The binder covered a patch of a Streptomyces NB-ARC domain-containing protein made of an exposed β-strand, the helices on either side of it and an arginine-rich stretch leading into the strand. All structures and binding outcomes described here came from computation, not experiment.

Target sequence: MEQVVAAVCGRAGARLPLGRFLGRRSGSATVAITTGMHGAGGFGKTTLAHMVCAHRRVRREFRGRVYVVTIGRNIRGRAAIAAKVAETTRFITGDTLESGDDPGRAGDHLGRLLARRPRTFLVIDDVWEPEQLEPFLRGAPEQCVRLVTTRKPAVLPPDARRVVVDRMSFAQAHAVLTRRLDPGLPASLAAALVKATGRWALLLRLVNQLIVVQTATGVPQAVAAQSILERLRALGPASADPDTPLDLDDPA

Starting binder: MEIEQIGSDGNRRAVRIRIRGRRDIERMLRVLRILRESGLDFSLFIQFPDDDDDDDRVEFVIEGENDIIELIIDLYFLLRAADDD

In silico complex, binder last:
């Protein structure tokens, strides 16, 4: 999460504009979250994108101009794509200019409007085809930061800065969970927490932070960890990790 | 949660939903993700408010078949009720 937040925030000259150097200055402010070896579902990418949007630094940087449009595989063909772009334009700006069935014209119009506005953060979520994405990337290279989520990295432009989201290995998850903790945490309890979190990096970091906060108030580390484990188990996987789709384990 | 119908056409409608509070926002985001991963077809737009704004509600604009809109709302309240247990 912090890597993505840093890539989309704080690059506007308050510090060294490293993101502009890394992400091409004139052609792209596009960051992409894509699938790694273990990230078969869409939950991790989209959940990370939503958490970035909700992050206080992002909301402050863009002054509430933080928008998500969700695409999906069913938006196919020029008319449907153009309509999605026009709907996005209306949602962001209120503008209702008709663009016909031309995605390029619709995208050029959106880009022109964004270029005349203060900085906007636009998430294009769940992209399946290059044709769905291209119209949203037109124009406003300085005024619009775009975050794309896709399970198909091939849809991304070559100059997009990519963040690969994957479930951690057990060893990596254990390291995240136990960071800054005393070595006395029982190995069986740590393993149970890794399993109960589904090895998702964001949930593991949250669990780690909760243990650290509770131990700072005097609660023994093992007691804090056990309490969190009981909550995760009692609430079920859906409540324990909002981005883990137990009922949606799709074999595809 | 505030719900406003902003359009309808036959068996489809568009609603604007405004939610405040981190837990309630996370519940709605989860419902929407589960239903989209299940293959249900609906249009979704989200706006996150300024951190300093007096109106701190996240806005969801959702368009789809009436049954899908009702399912979204029903699952949200079902999850909310389950978390109170």
């Amino acid at each position: 999460m912090e890597q993505v937040v840093a890539a989309v925030c704080g690059r506007a000259g308050a510090r060294l504009p490293l993101g502009r150097f890394l992400g091409r200055r004139s052609g792209s402010a596009t960051v992409a979250i894509t699938t790694g070896m273990h990230g078969a579902g869409g939950f991790g990418k989209t959940t990370l994108a939503h958490m970035v949007c909700a992050h206080r630094r992002v909301r402050r940087e863009f002054r509430g101009r933080v928008y998500v449009v969700t695409i999906g595989r069913n938006i196919r063909g020029r008319a449907a794509i153009a309509a999605k772009v026009a709907e996005t334009t209306r949602f962001i700006t209120g503008d209702t200019l008709e663009s016909g069935d031309d995605p390029g014209r619709a995208g050029d119009h959106l880009g022109r409007l964004l270029a005349r506005r203060p900085r906007t953060f636009l998430v294009i979520d769940d992209v399946w085809e290059p044709e769905q994405l291209e119209p949203f990337l037109r124009g406003a290279p300085e005024q619009c930061v775009r975050l794309v989520t896709t399970r198909k990295p091939a849809v991304l432009p070559p100059d997009a800065r990519r963040v690969v989201v994957d479930r951690m290995s057990f060893a990596q998850a254990h390291a995240v969970l136990t960071r800054r903790l005393d070595p006395g945490l029982p190995a069986s309890l740590a393993a149970a927490l890794v399993k109960a979190t589904g090895r998702w990096a964001l949930l593991l970091r949250l669990v780690n932070q909760l243990i650290v906060v509770q131990t700072a108030t005097g609660v023994p580390q093992a007691v804090a960890a056990q309490s969190i484990l009981e909550r995760l188990r009692a609430l079920g996987p859906a409540s324990a990790d909002p981005d883990t789709p137990l009922d949606l384990d799709d074999p595809a | 949660m505030e719900i406003e119908q902003i359009g309808s056409d036959g068996n489809r409608r568009a609603v604007r939903i405004r939610i405040r509070g981190r837990r309630d926002i996370e519940r709605m985001l989860r419902v929407l993700r589960i239903l989209r991963e299940s293959g249900l077809d609906f249009s979704l737009f989200i706006q996150f408010p300024d951190d300093d704004d007096d109106d701190d509600r996240v806005e969801f604009v959702i368009e789809g078949e009436n049954d899908i809109i009702e399912l979204i709302i029903d699952l949200y309240f079902l999850l909310r009720a389950a978390d109170d247990d």

At the start, the binder's third strand paired with the target's strand through backbone hydrogen bonds, from L44, I46 and F48 to target T70, V68 and V66. Its first helix lay against target F43, T46 and H50, and an acidic loop faced the target's arginines. Mutations always refer to the binder, and each step was compared with the working design, the best one up to then.

The first step, F45Y/F48A/E59D, greatly reduced predicted binding, and the complex could no longer be modelled reliably. Binder F45 had rested on target V69, E87, T88 and F91, and F48 on target C53, A54, R59 and V66, while binder E59 only grazed target F91. Removing a ring from one site and adding a hydroxyl at the other could each have been costly.

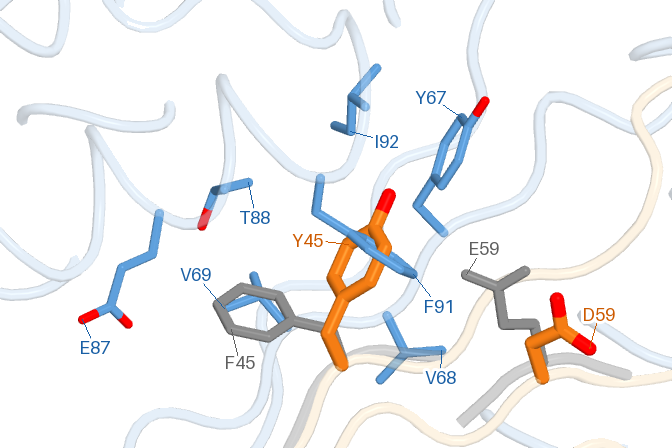
F45Y and E59D overlaid on the earlier pose near target V69, E87, T88 and F91, with old side chains gray, new ones orange and target residues blue. Each close-up shows one of several predicted models, with close polar atoms joined by dashes; the text counts only contacts that most of the models share.

R30V/R36K gave a poorer predicted binder. The valine reached target L202, but the binder shifted, and the lysine, though still against target T70, lacked the arginine's hydrogen bond to the backbone of target I71. Binder E37 also came near target D126, a potentially repulsive pairing.

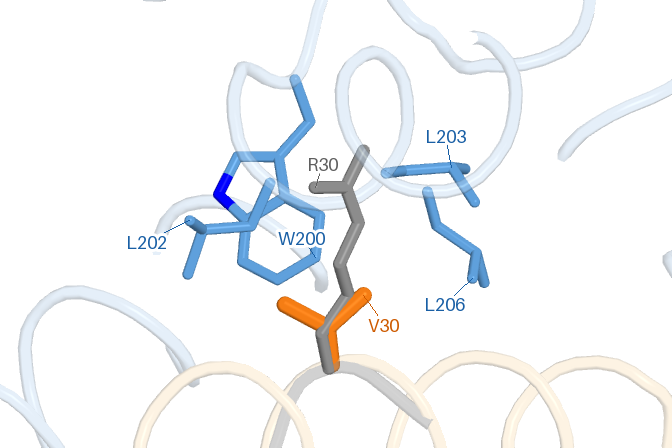
R30V beside target W200, L202, L203 and L206.

L29S/R30Q/D50E was also predicted to bind worse. The small serine kept little of the leucine's contact with target H50, and the glutamine held no lasting contact. Binder E50 gained a salt bridge to target R63, but in the altered pose binder R33 left target F43 and T46, and D51 lost its bridge to target R60.

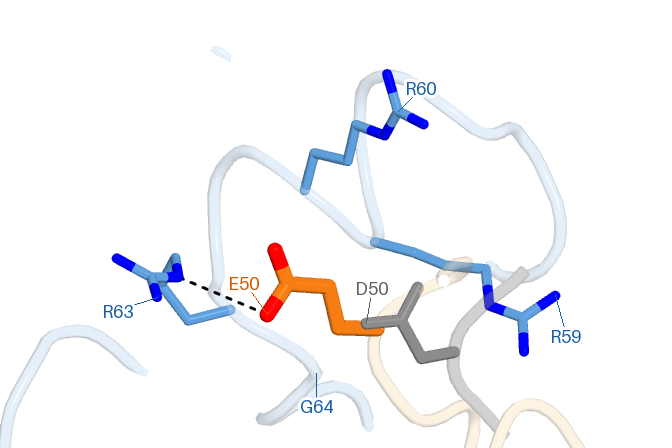
D50E with target R59, R60, R63 and G64.

With E37A/E59L, predicted binding improved, and this became the working design. The alanine gave up contact with target F43 and a salt bridge to target R151, touching target L248 instead, while the leucine settled against target F91. Binder R33 gained contacts with target T47 and H50, D50 bridged to target R63, and binder E63 no longer sat near the acidic target E87. Replacing charges beside aromatic rings plausibly lowered the cost of shedding water, though the two mutations arrived together.

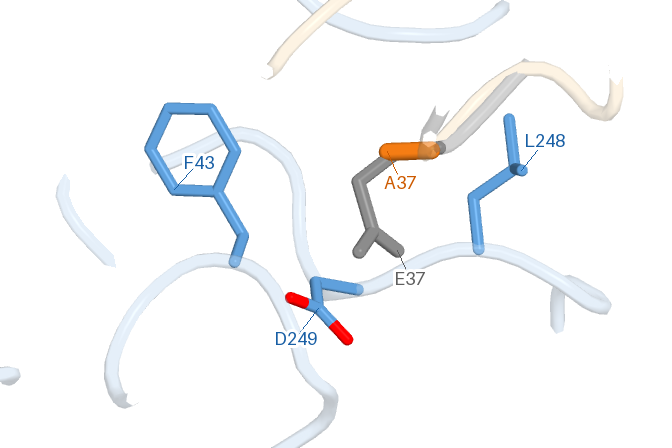
E37A near target F43, L248 and D249.

R30L/A37E/D50E was predicted to impair binding. Binder L30 reached target L202 and L206, and the restored glutamate at 37 regained target F43 and R151, but E50 lost the salt bridge to target R63. The added contacts apparently did not pay for that loss, or for returning a charge to 37.

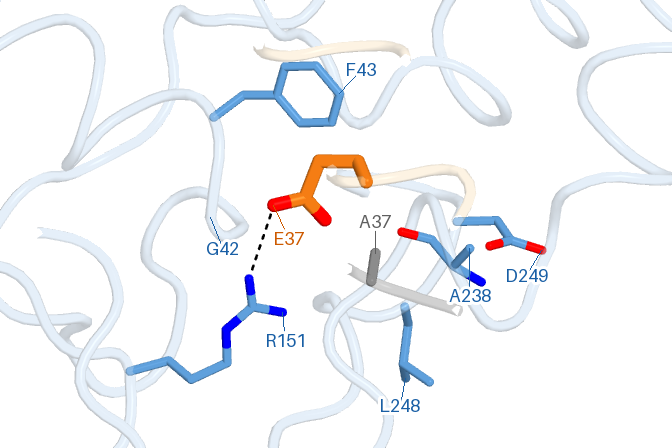
A37E among target G42, F43, R151 and L248.

L29S/D85Q was expected to reduce affinity sharply. Binder residue 85 stayed off the target in both forms, which pointed to position 29. There a hydrogen bond to target H50 replaced the leucine's nonpolar contact, suggesting that covering the ring was worth more than bonding to it.

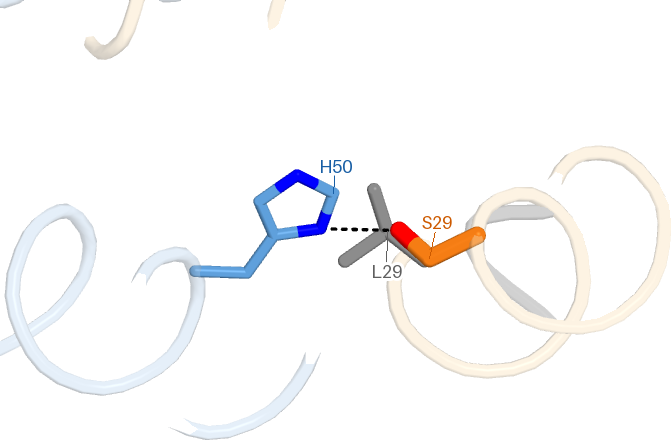
L29S beside target H50.

L29M/F48L made a much poorer predicted binder, with no dependable placement on the target. Both mutations kept nonpolar character, but they changed the shapes presented to target H50 and to the site formed by target C53, A54, R59 and V66. Either could have spoiled the fit.

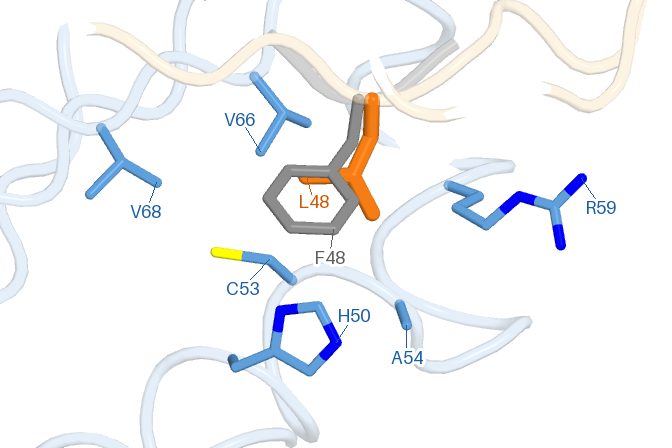
F48L with target H50, C53, A54, R59 and V66.

R33I/D51P/A82I was predicted to improve binding and was carried forward. Binder I33 lay against the same target residues as the arginine had, F43, T46, T47 and H50, without its hydrogen bonds. P51 traded the aspartate's salt bridges for close contact with target R56, R59 and R60, whose long side chains offer nonpolar surface, and may have stiffened the loop. I82 stayed clear of the interface. The gain could not be assigned to one mutation.

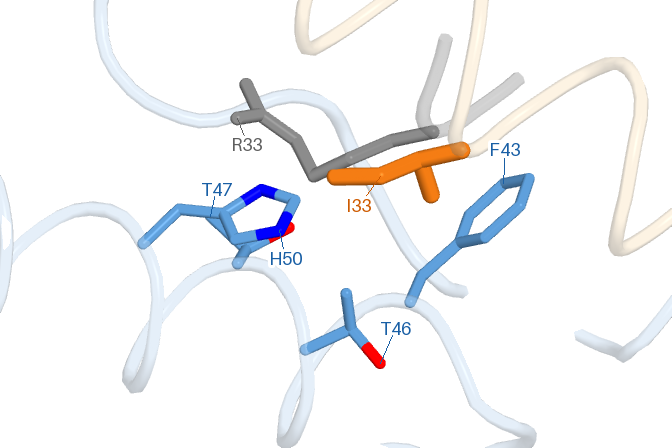
R33I against target F43, T46, T47 and H50.

Predicted binding fell steeply with R22H/F48L, which left the binding mode uncertain. Binder R22 had no regular partner on the target, so F48L was the likelier cause. Leucine probably could not fill the space that the flat ring occupied between the target's helix and strand.

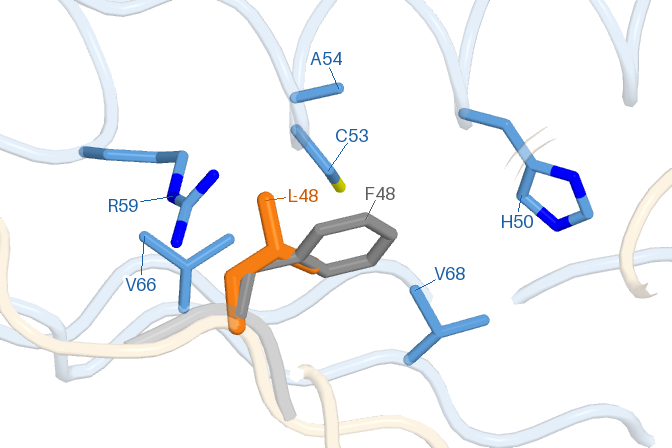
F48L overlaid on the earlier pose near target C53, A54, R59 and V66.

I34V/P49L left predicted binding essentially unchanged and was not kept. The valine reached target L203 and L206, and binder residue 49 held its hydrogen bond to target R59, as expected of a bond made by the backbone. Other new contacts, including a salt bridge from binder D56 to target R59, brought no net benefit.

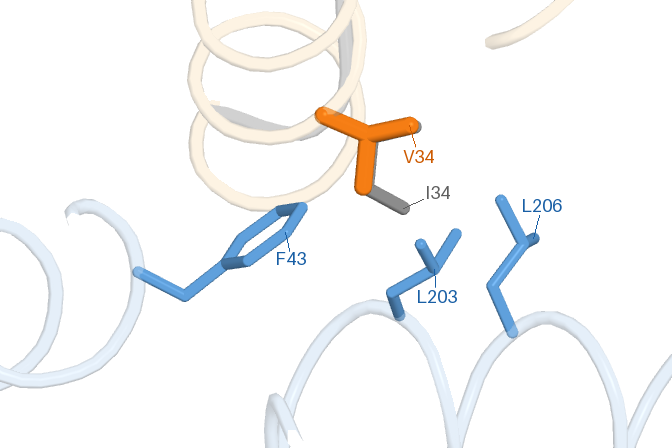
I34V near target F43, L203 and L206.

L29P/A37E/P49I was predicted to bind far worse. Proline, which tends to break helices, hardly reached target H50, and the glutamate only brushed target F43, where the alanine now sat in the working design. Binder residue 49 kept its backbone bond, but the binder moved, taking its I46 off target H50 and its L59 off target F91.

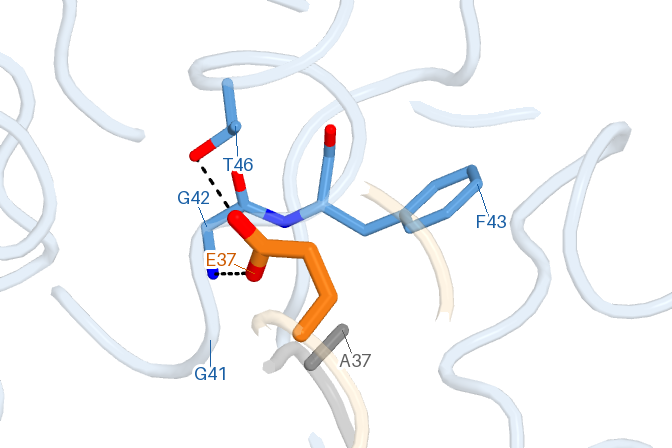
A37E beside target G41, G42, F43 and T46.

For F45R/Q47R/P49I, predicted binding was strongly reduced. Binder R45 formed a salt bridge with target E87 but lost the ring's contacts with target V69 and T88 and came close to the positively charged target R90. Binder R47 kept the glutamine's contacts and added a hydrogen bond to target Y67. Nearby, binder F48 drew away from target R59, and P51 from target R56 and R60, so the damage seemed to extend along the strand into the loop.

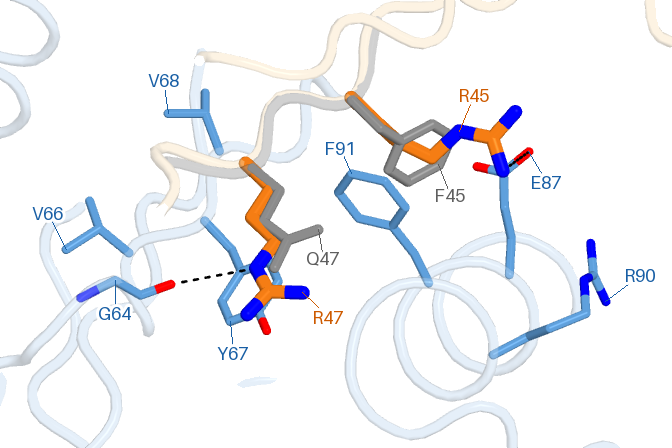
F45R and Q47R with target G64, Y67, E87, R90 and F91.

I33E/F45R was expected to reduce affinity. The glutamate hydrogen-bonded to target T47 but lost target F43 and H50, while the arginine again bridged to target E87 and gave up V69 and T88. At both sites, polar bonds appeared to be a poor exchange for broad nonpolar contact.

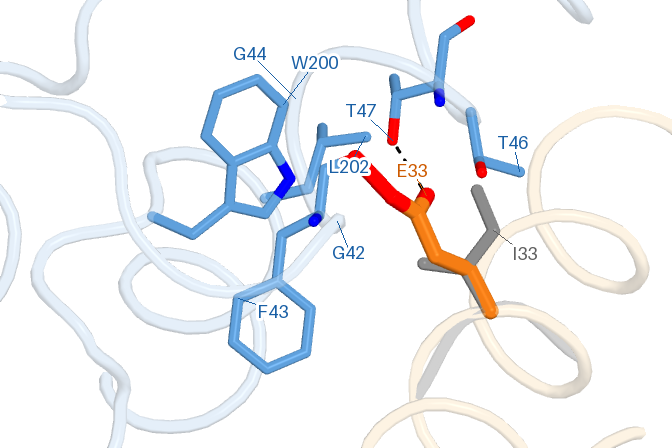
I33E near target F43, T46 and T47.

A37E/D50E was predicted to impair binding severely. Binder E37 recovered the salt bridge to target R151, E50 kept the one to target R63, and the only loss was between binder I46 and target H50. These contacts did not explain so large a drop, although every return to glutamate at 37 had now accompanied a worse prediction.

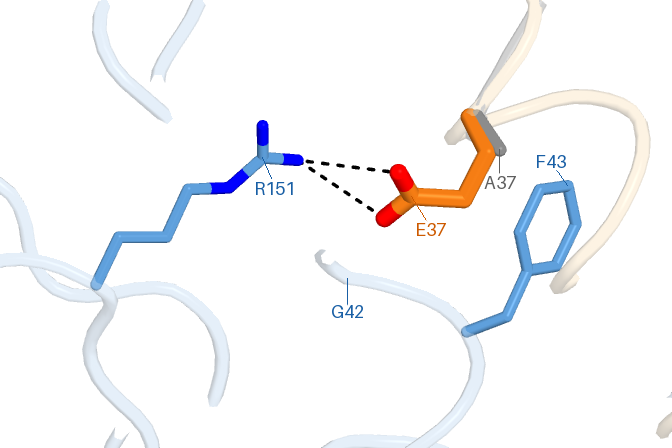
A37E with target G42, F43 and R151.

After I33R/I34L/Q47R, predicted binding was about the same, and the working design stood. Binder R33 restored its hydrogen bonds to target T47 and H50, L34 skimmed target F43, and R47 met target G64, Y67 and F91 as the glutamine had. A few contacts slipped, including that of binder A37 with target F43. Arginine thus seemed acceptable at both 33 and 47, a reason not to credit isoleucine alone for the earlier gain.

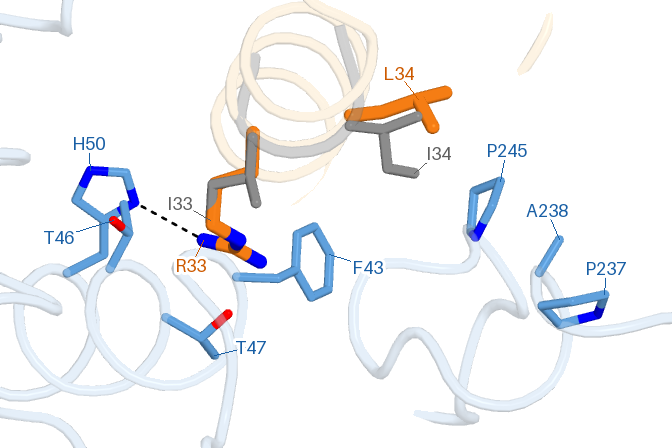
I33R and I34L near target F43, T46, T47 and H50.

L44F/F48T/L79Y yielded a far poorer predicted binder whose position could not be established. Binder L44 had bonded to target T70 through its backbone, and L79 lay away from the interface. A small, polar threonine in place of the ring at 48 was the obvious suspect, though the two bulkier replacements might also have strained the binder's fold.

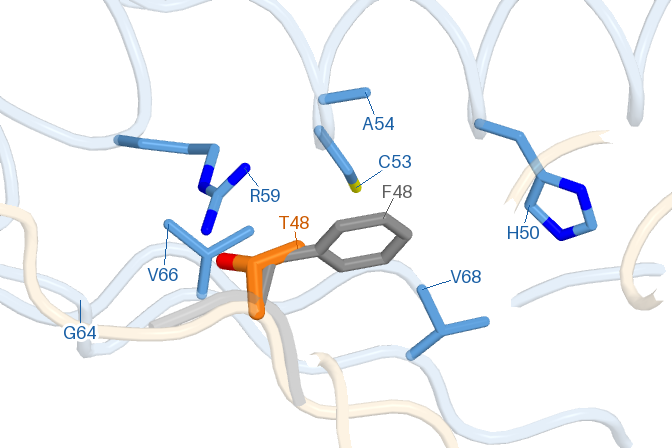
F48T overlaid on the earlier pose near target C53, A54, R59 and V66.

L59Y/I82H was predicted to bind worse. The tyrosine lost the leucine's contact with target F91 and the binder repositioned, while residue 82 still had no stable partner on the target. A compact aliphatic side chain seemed to suit binder position 59 better than a large polar ring.

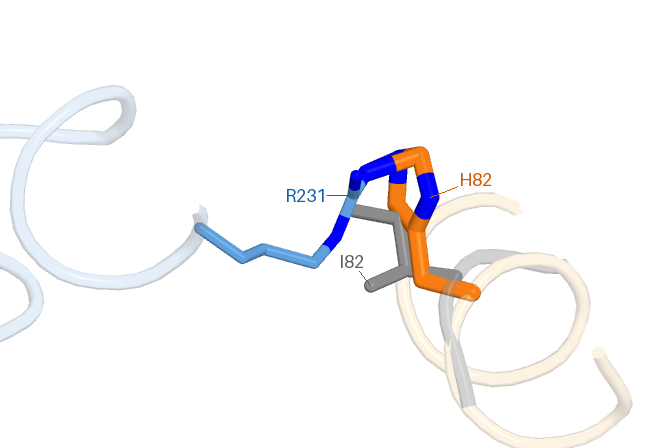
I82H with target R231.

R36Y/F48L greatly reduced predicted binding, again without a trustworthy model of the complex. Binder R36 had lain against target T70 and formed a salt bridge with target D126, which tyrosine cannot do. Its loss could not be separated from that of F48, whose every replacement had come with the same collapse of the modelled pose.

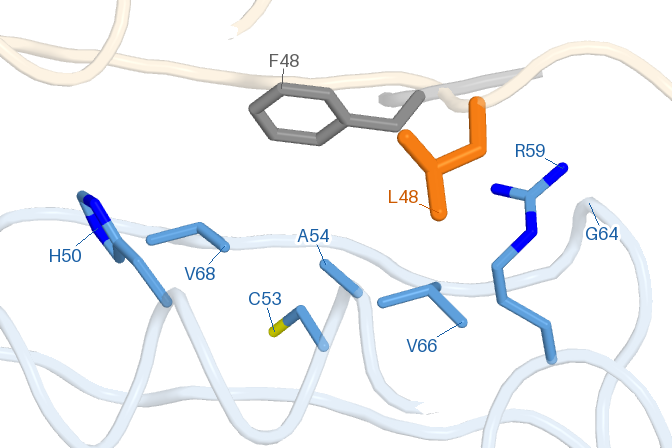
F48L with target C53, A54, R59, V66 and V68.

The best design overall carried R33I/E37A/D51P/E59L/A82I. It was predicted to bind far better than the starting binder, with a confidently modelled interface.

Final binder: MEIEQIGSDGNRRAVRIRIRGRRDIERMLRVLIILRASGLDFSLFIQFPDPDDDDDRVLFVIEGENDIIELIIDLYFLLRAIDDD

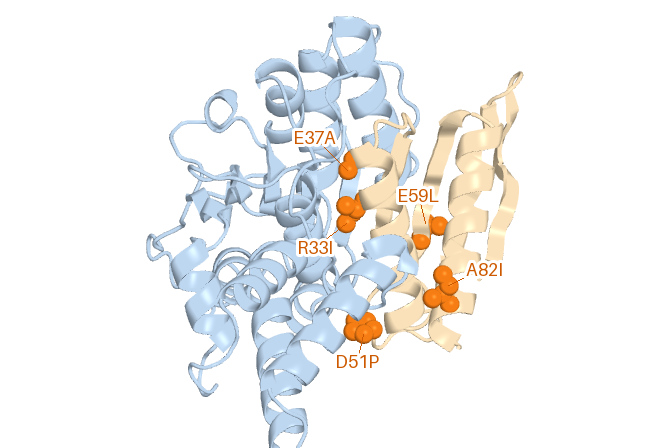
The final complex, with the target pale blue, the binder pale orange and the side chains that differ from the start as orange spheres.

The predictions favored a binder that paired its backbone with target V66, V68 and T70 and set two phenylalanines beside that pairing: F48 against target C53, A54, R59 and V66, and F45 against target V69, E87, T88 and F91. Along the binder's helix they favored leucine at 29 over target H50, isoleucine or arginine at 33 across target F43, T46, T47 and H50, arginine at 36 near target T70 and D126, and a small, uncharged residue at 37. Leucine at binder 59 suited target F91, while aspartate at 50 and proline at 51 suited the target's arginines. Binder positions 34, 47 and 49 appeared more tolerant.

Since mutations always came in groups, these preferences remained inferences. The predictions argued most strongly against shrinking F48 or replacing F45 or L29, and also against glutamate at binder 33, 37 or 50. On this surface, a new salt bridge or hydrogen bond generally did not make up for lost nonpolar contact.